# Substitutions in a minibinder against a GyrI-like protein

The target was a GyrI-like domain-containing protein from Bacillota, possibly one domain of a longer chain.

Target sequence: MLPKKGPAPEGYHEYSIFPLEGVWDLSEKGRSQAALDKNELVYTIMIRQPEFVTPDLAGSIMEKLQHTKPHPLLQKAVFGSSEDGPSVQMLHTGPYDEEPASFRKMEQYCAEHGLRRLSKTHREIHLTDARRTQPEKLKTVLRFLAAEET

The site spanned strands around the target's Ile45, Gly80 and Gln89, helices bearing Ile61 and Leu73, and neighbouring loops. The binder had 68 residues.

Starting binder: QVYDYDDSKKKNYIMIEYPKFNEEEAEISEDEAEEWEKAFDEDYDEIESKGYQILGRLFSFKKFRFRR

Computed backbone of the complex, before any changes:
């Protein structure tokens, strides 16, 4: 369905909102520390956009939203890009606090296939809506960067 | 179950970064999130409506991720 009040953007197609994603990372200080420091965790939540949503279009829409329903938090959301590169991933079914077991499987897979995990960062893709899903039924894709051993 | 993944293509996102995870971060109430996520119809075009839905999800997500 095209927007009611104007020409469709170039490349427009109908789409569903992509799943919510999160990237767990560490600050530069946290990466230099031997032990995990939870105070140095950085978490970025994001929702992928179709390719026709360019930086200019995203900016235009955000500006309209600020006039239509002004809210101080709108300035916190940014349009940006991300790329994962070669990775290992799996579907994790169940509570978030059980994810370490899935990560151990992923690390074992790396060991068995001549791969090594490149960093302690990871991406999670939320296939279920945590607001409406029992913990045991959560489905989350876990992904971390990996490369072949030399 | 575990498998290789390789997508070297750059993807575009609307995102919110939470530096220093343990600090309070911007969130909206559940009532506000619900209002934003149901925004649509004749006062908004489809792209604007999806914009509100996306923002509602982004700004209300943290408490659900960590509620357990």
């Amino acid at each position: 369905m095209l927007p009611k009040k104007g020409p469709a953007p170039e490349g427009y197609h109908e789409y569903s909102i992509f799943p919510l994603e999160g990237v767990w990372d560490l600050s530069e200080k946290g990466r230099s520390q031997a032990a995990l420091d939870k105070n140095e965790l950085v978490y970025t939540i994001m929702i992928r956009q179709p390719e026709f949503v360019t930086p200019d279009l995203a900016g235009s829409i955000m500006e309209k939203l600020q006039h239509t329903k002004p809210h101080p938090l709108l300035q916190k959301a940014v349009f940006g890009s991300s790329e994962d590169g070669p990775s290992v991933q799996m579907l994790h079914t169940g509570p978030y606090d059980e994810e370490p077991a899935s990560f151990r499987k992923m690390e074992q897979y790396c060991a068995e296939h001549g791969l090594r995990r490149l960093s302690k960062t990871h991406r999670e893709i939320h296939l279920t809506d945590a607001r409406r899903t029992q913990p045991e039924k959560l489905k989350t894709v876990l992904r971390f960067l990996a490369a072949e051993e030399t | 179950q575990v498998y290789d993944y390789d997508d070297s293509k750059k993807k575009n996102y609307i995102m919110i970064e939470y530096p220093k995870f343990n600090e309070e971060e911007a969130e909206i109430s559940e009532d506000e999130a619900e209002e934003w996520e149901k925004a649509f119809d004749e006062d908004y075009d489809e792209i604007e409506s999806k914009g509100y839905q996306i923002l509602g999800r982004l700004f209300s997500f943290k408490k659900f991720r960590f509620r357990r």

All structures and binding effects here were computed predictions, not experimental findings. Each design modified the best so far, called the working design. Substituted residues were always the binder's, and their contact partners the target's.

## K11G + E17D

Binder Lys11 lay against the target's like-charged Arg48 and made a backbone hydrogen bond with Ser82. Glu17 rested on Val42. The model expected binding to hold, and the starting binder remained the working design. Gly11 kept the backbone bond, which needs no side chain, while Asp17 hydrogen-bonded to Thr44.

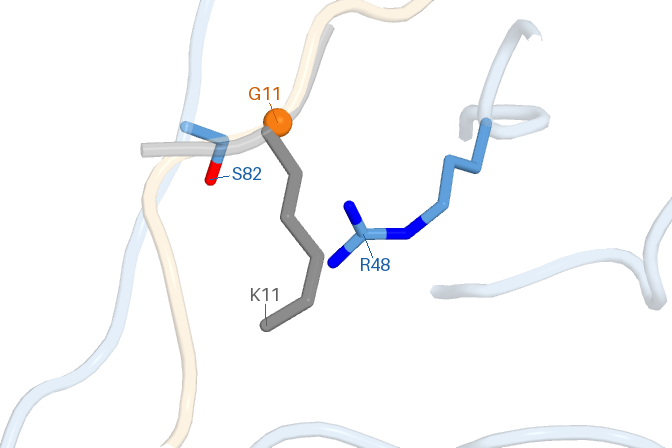
K11G beside Arg48 and Ser82, with the old side chain gray, the new one orange and target residues blue. Dashes in these pictures mark polar contacts in a single prediction; some don't hold up in repeat predictions, and the text doesn't count them.

## M15Q + F59W

Binder Met15 covered the target's Thr44, Met46, Val78 and Gly80, and Phe59 met Leu73 and Lys76. The pair likely made binding neither tighter nor looser, and was dropped. Gln15 touched less but kept the backbone bond to Val78, and Trp59 lay on His71, Leu73 and Leu74. Both positions seemed tolerant.

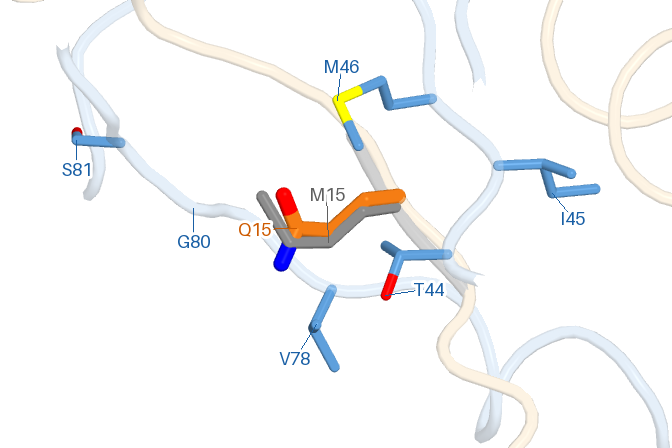
M15Q with target Thr44, Met46, Val78 and Gly80.

## K10N + E17D + G51V

Binder Lys10 grazed the target's Ser81 to Glu83, Glu17 rested on Val42, and Gly51 scarcely reached Leu65. With these substitutions, predicted binding improved, and this became the working design. Asn10 hydrogen-bonded to Ser81, Asp17 to Thr44, and Val51 packed against Ile61. Valine plausibly added hydrophobic burial that glycine could not, though no substitution was isolated.

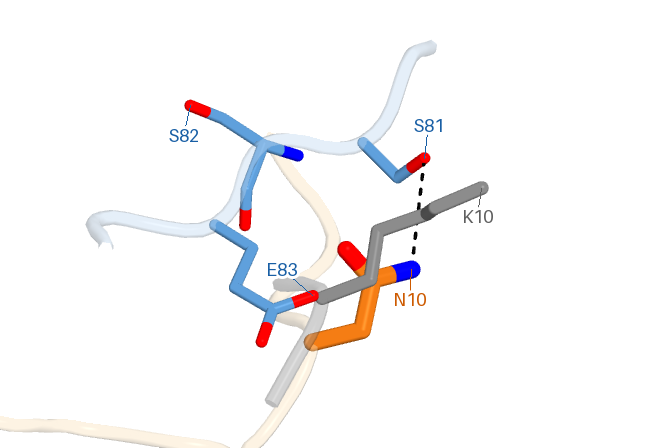
K10N with target Ser81, Ser82 and Glu83.

## K20I + Q53E + L55A

Binder Lys20 formed a salt bridge with the target's Glu40, Gln53 touched Ile17, and Leu55 touched Met62. This design was predicted to reduce affinity sharply and was discarded. Ile20 moved onto Trp24 and Tyr43, Glu53 stayed on Ile17, and Ala55 had no lasting contact. Lost hydrophobic packing at 55 may have contributed, as may the loss of binder Phe21's backbone bond to Leu41.

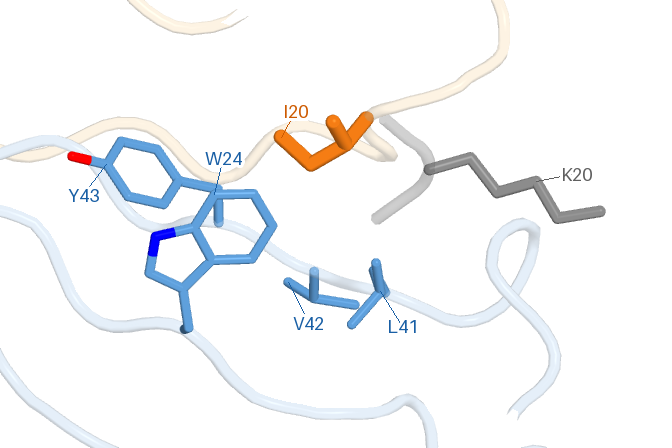
K20I with target Trp24, Leu41, Val42 and Tyr43, the old binder overlaid on the new pose.

## N10K + L58Y

Binder Asn10 hydrogen-bonded to the target's Ser81, and Leu58 nestled among Leu20, Ile45, Met46 and Ile47. Predicted affinity dropped steeply, so the pair was left behind. Lys10 merely rested on Ser81. Tyr58 met Ile45 and Leu73, and binder Tyr18 lost its packing on Tyr43 and Ile45. A large, polar-tipped ring probably fitted leucine's hydrophobic seat poorly.

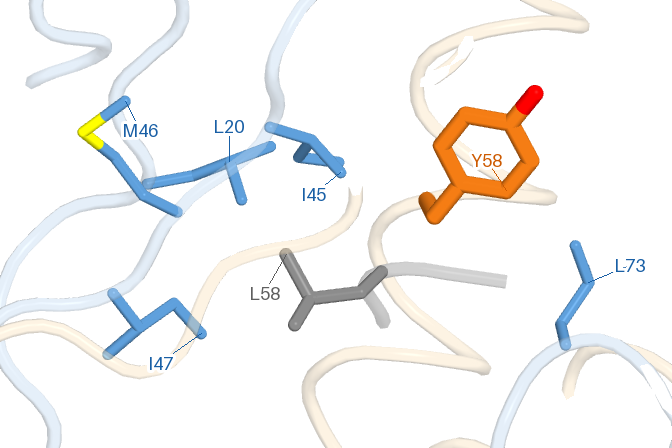
L58Y with target Leu20, Ile45, Met46, Ile47 and Leu73.

## K20Q + I54K

Binder Lys20 paired with the target's Glu40, while Ile54 sat on Ile17 and Ile47. By the model's reckoning the variant bound more weakly than the working design, which stayed. Gln20 only brushed Asn39. Lys54 kept both isoleucine contacts, added Pro19 and hydrogen-bonded to Phe18's backbone, but placing a charge on this nonpolar patch may have been costly.

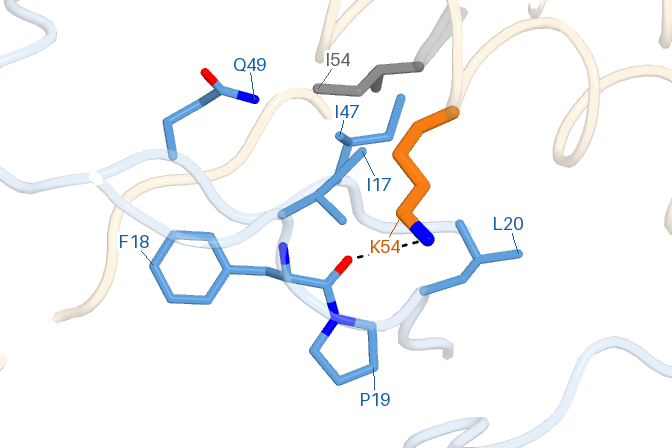
I54K with target Ile17, Phe18, Pro19 and Ile47.

## Y18G + I54M

Binder Tyr18 lay over the target's Tyr43 and Ile45, and Ile54 over Ile17 and Ile47. The model expected binding to fall, and neither substitution was kept. Gly18 retained only the backbone bond to Tyr43, and Met54 left Ile17 to lie on Ile47 and Gln49. Either loss of packing could have been responsible, and glycine also tends to destabilize strands.

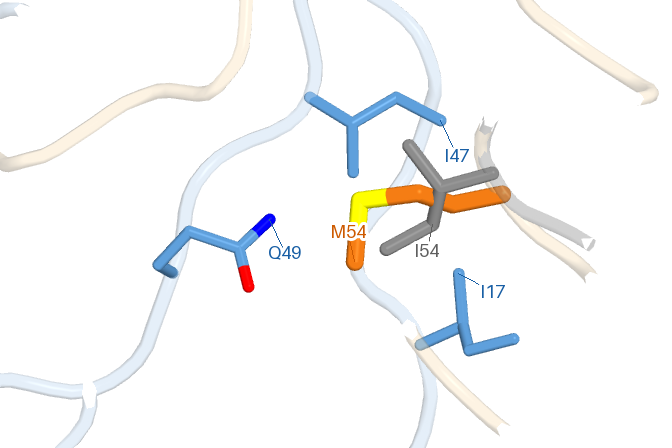
I54M with target Ile17, Ile47 and Gln49.

## N10K + K20G

Binder Asn10 bonded to the target's Ser81, and Lys20 to Glu40. The pair likely left binding as tight as before, and the working design stood. Lys10 touched Glu83, and Gly20 had no stable partner. Both polar bonds appeared dispensable, pointing to L58Y as the likelier cause of the earlier steep drop.

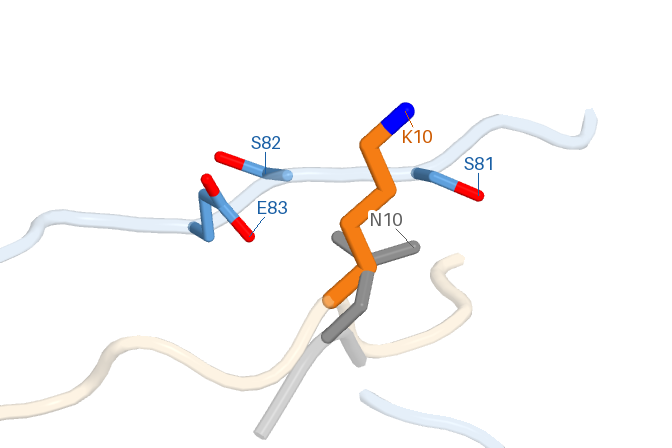
N10K with target Ser81, Ser82 and Glu83.

## K20H + F61Y

Binder Lys20 was bridged to the target's Glu40, and Phe61 contacted Leu20, Ile45 and His126. With the two introduced, predicted binding held steady, and they were not adopted. His20 skimmed Leu41 and Val42. Tyr61 kept the ring's partners, added Trp24 and Tyr43, and hydrogen-bonded to His126, suggesting room for a hydroxyl but little reward.

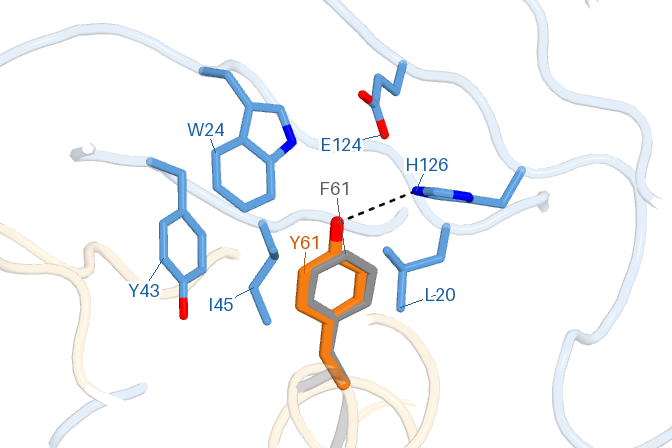
F61Y with target Leu20, Trp24, Tyr43, Ile45 and His126.

## E32P + F66V

Binder Glu32 hydrogen-bonded to the target's His71, and Phe66 leaned on Trp24. The pair was predicted to reduce affinity and was set aside. Pro32 hardly touched His71, and Val66 lost Trp24. Proline may have disturbed the binder's first helix, or the aromatic contact may have been missed.

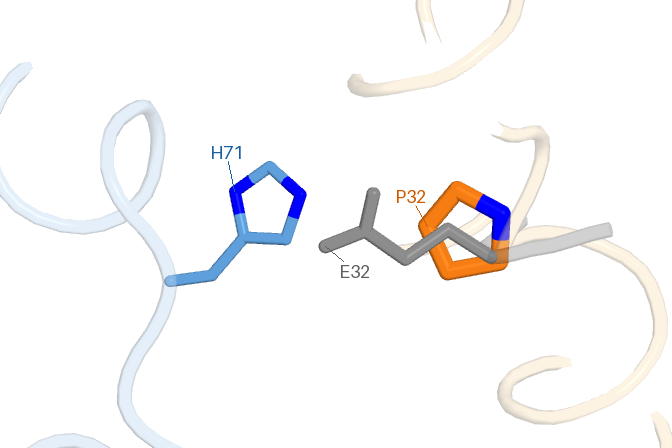
E32P with target His71.

## K20G + R67I

Binder Lys20 paired with the target's Glu40, whereas Arg67 had no regular contact. Under these substitutions, affinity would probably have stayed put, so neither was retained. Gly20 grazed Leu41 and Val42, and Ile67 stayed free. Again the salt bridge seemed unnecessary.

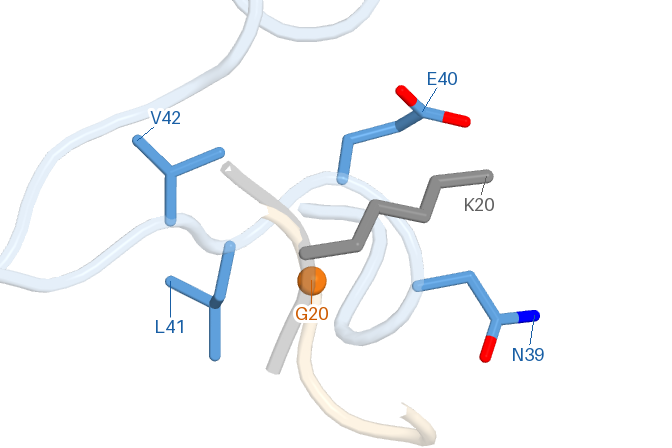
K20G with target Asn39, Glu40, Leu41 and Val42.

## D7Y + I28H + D43W

Binder Asp7 brushed the target's Glu83 and Asp84, Ile28 brushed His71 and Leu73, and Asp43 made a backbone hydrogen bond to Lys64. The model rated this a far weaker binder, and it was dropped. The pose shifted: Tyr7 took over Ser87, Gln89 and Arg143 from binder Tyr5, Trp43 met Leu74, and His28 lost contact. The bulky newcomers may have forced a poorer fit.

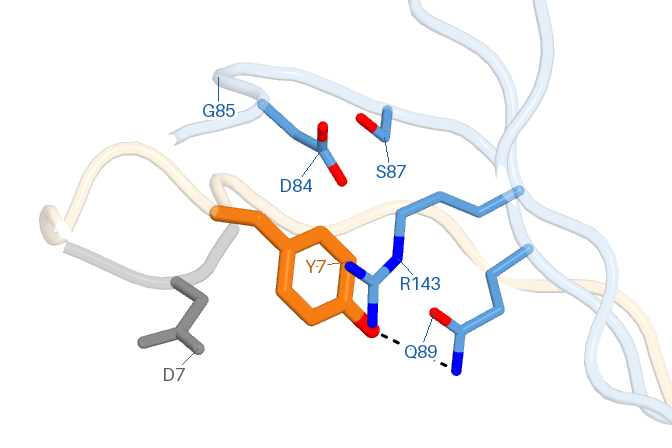
D7Y with target Asp84, Gly85, Ser87, Gln89 and Arg143.

## I16V + Y44D

Binder Ile16 touched the target's Ile45 and Ala77. Tyr44 lay along Lys64, Leu65 and Thr68, hydrogen-bonding to the last. The model expected binding to rise, and this became the working design. Val16 kept Ala77 and the backbone bond to Ile45, while Asp44 only approached Lys4 and Lys5. These thinner contacts did not explain the gain, though binder Phe40 and Ile47 now reached Lys69 and Ile61, respectively, perhaps reflecting better seating.

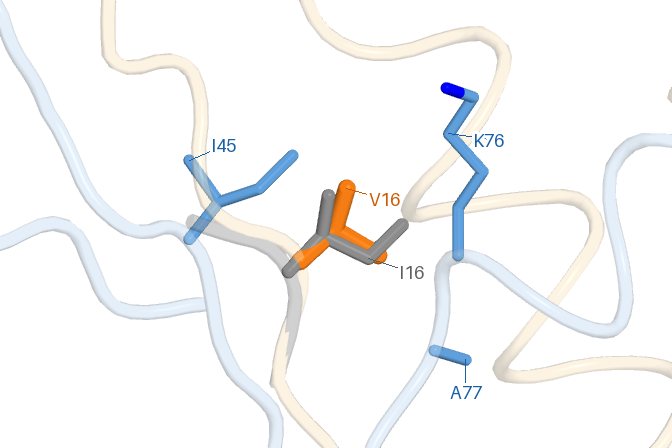
I16V with target Ile45, Lys76 and Ala77.

## K9L + P19D + W36Y

Binder Lys9 skimmed the target's Ser82 and Glu83, Pro19 skimmed Val42, and Trp36 rested on His71 and Leu74. The trio likely made a looser binder and was not kept. Leu9 remained peripheral, Asp19 made no lasting contact, and Tyr36 barely reached His71. The smaller ring may have left Leu74 uncovered.

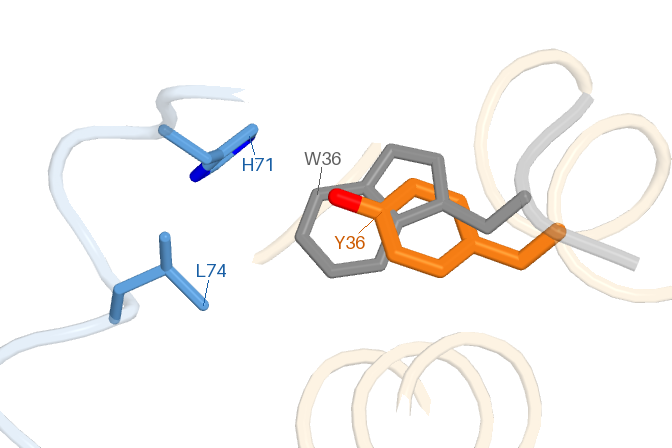
W36Y with target His71 and Leu74.

## K9L + I47V + F64Y

Binder Lys9 was again peripheral. Ile47 contacted the target's Pro9, Tyr12, Phe52 and Ile61, and Phe64 contacted Ala130 and Arg131. On substitution, predicted binding held steady, leaving the working design unchanged. Leu9 still touched little, Val47 gave up Pro9, and Tyr64 gave up Ala130. These conservative changes apparently preserved enough packing.

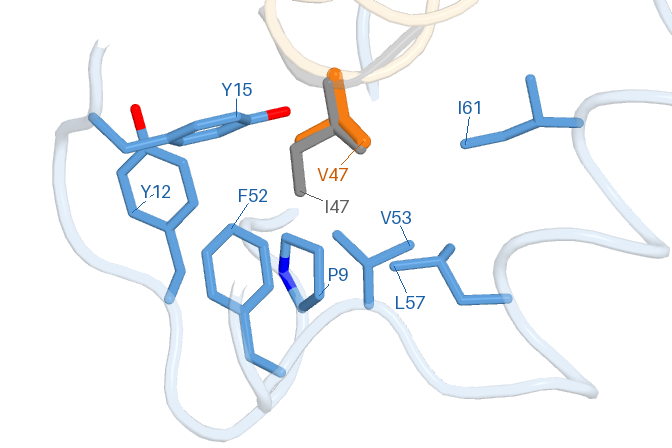
I47V with target Pro9, Tyr12, Phe52 and Ile61.

## K9L + K11G + K20G

Binder Lys9 grazed the target's Ser82 and Glu83, Lys11 sat near Arg48 and Arg143, and Lys20 now only grazed Val42. The design was predicted to preserve affinity and was not adopted. Leu9 and Gly11 made backbone bonds with Asp84 and Ser82, respectively, and Gly20 touched little. Removing Lys11's like-charge pairings brought no evident benefit.

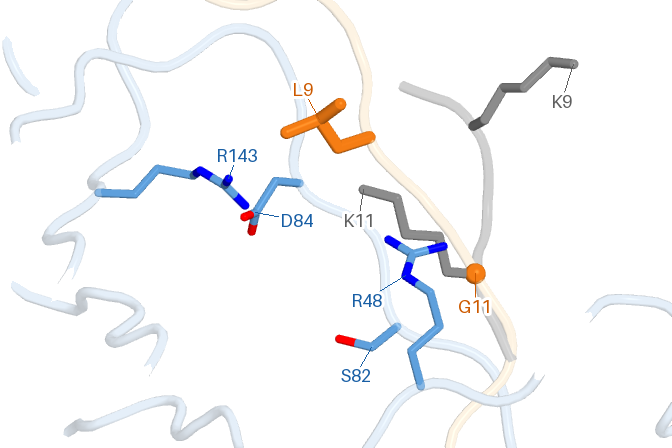
K11G and K9L with target Arg48, Ser82, Asp84 and Arg143.

## K9L + W36Y

Binder Lys9 lay at the edge of the target's Ser82 and Glu83, and Trp36 covered His71 and Leu74. With this pair, affinity would probably have decreased, so the working design stayed. Leu9 added nothing, and Tyr36 again lost Leu74. Since K9L had twice been tolerated, losing tryptophan's broad ring was the likelier cause.

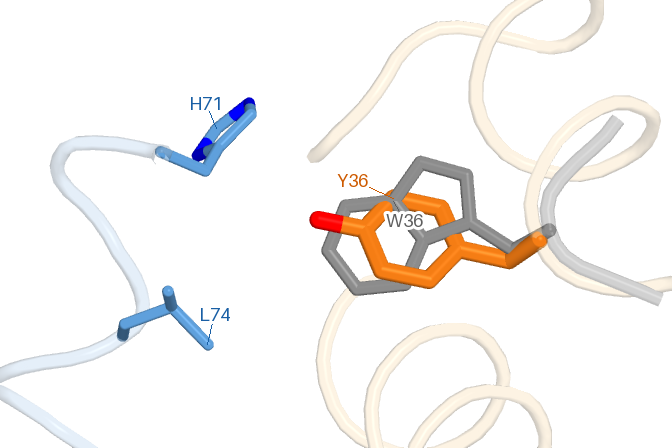
W36Y with target His71 and Leu74.

## Q1F + V2S + Y13I

Binder Gln1 and Val2 lightly touched the target's Met90. Tyr13 hydrogen-bonded to Glu21 and packed against it, Met46, Ile47, Arg48 and Ser82. The model judged the variant a weaker binder, and it was discarded. Phe1 gained Met90, Lys105, Met106 and Tyr109, and Ser2 bonded to Gln89's backbone. Ile13, however, lost Glu21 and Ile47, and binder Lys11 lost its bond to Ser82, which may have outweighed those gains.

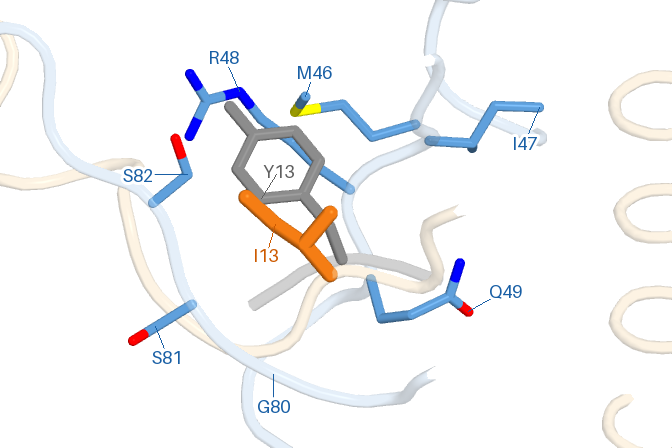
Y13I with target Met46, Ile47, Arg48 and Ser82.

## K9L + E32V

Binder Lys9 brushed the target's Ser82 and Glu83, and Glu32 by now only brushed His71. The model expected binding to fall, and the pair was dropped. Leu9 stayed marginal, while Val32 packed on His71 and Leu73. Those contacts did not explain the decline, though valine, like proline, suits helices poorly.

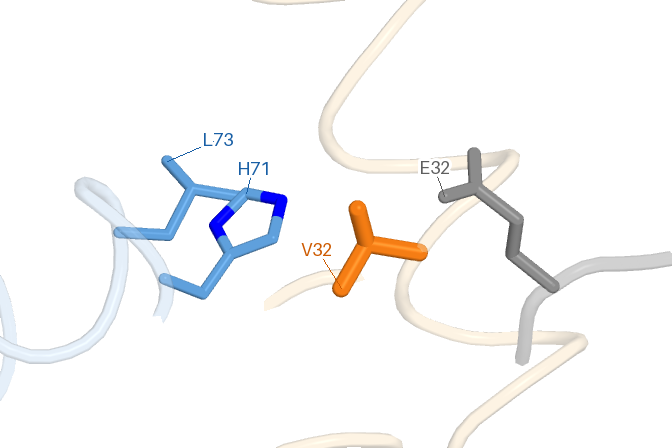
E32V with target His71 and Leu73, the old binder overlaid on the new pose.

## The resulting binder

The best design carried K10N + I16V + E17D + Y44D + G51V. It was predicted to bind far better than the starting binder, and its interface was modelled with confidence.

Final binder: QVYDYDDSKNKNYIMVDYPKFNEEEAEISEDEAEEWEKAFDEDDDEIESKVYQILGRLFSFKKFRFRR

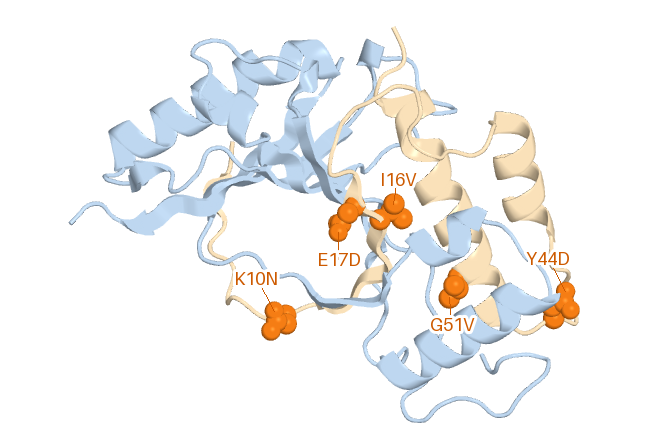
The final complex, with the target pale blue, the binder pale orange and side chains differing from the start as orange spheres.

## What the target wanted

The predictions favored a binder strand, residues 11 to 18, paired through its backbone with the target's Tyr43 to Gln49 and Val78 to Ser82. Tyrosines appeared useful at binder position 13, reaching Glu21, and 18, covering Tyr43 and Ile45.

They also favored a hydrophobic face on the binder's second helix: valine at 51 against the target's Ile61, isoleucine at 54 on Ile17 and Ile47, and leucines at 55 on Met62 and at 58 among Leu20, Ile45 and Ile47. Position 47 accepted isoleucine or valine, and 59, 61 and 64 accepted alternative aromatics. Elsewhere in the binder, tryptophan was preferred at 36, over the target's His71 and Leu74, and Val16 with Asp44 was favored as a pair. The binder's lysines at 9, 11 and 20 seemed replaceable.

Designs fared worse in the predictions when they carried tyrosine at binder position 58 or 36, lysine or methionine at 54, proline or valine at 32, smaller residues at 13, 18, 55 or 66, or large aromatics at 7 and 43. Since substitutions always came in groups, these assignments remained inferences.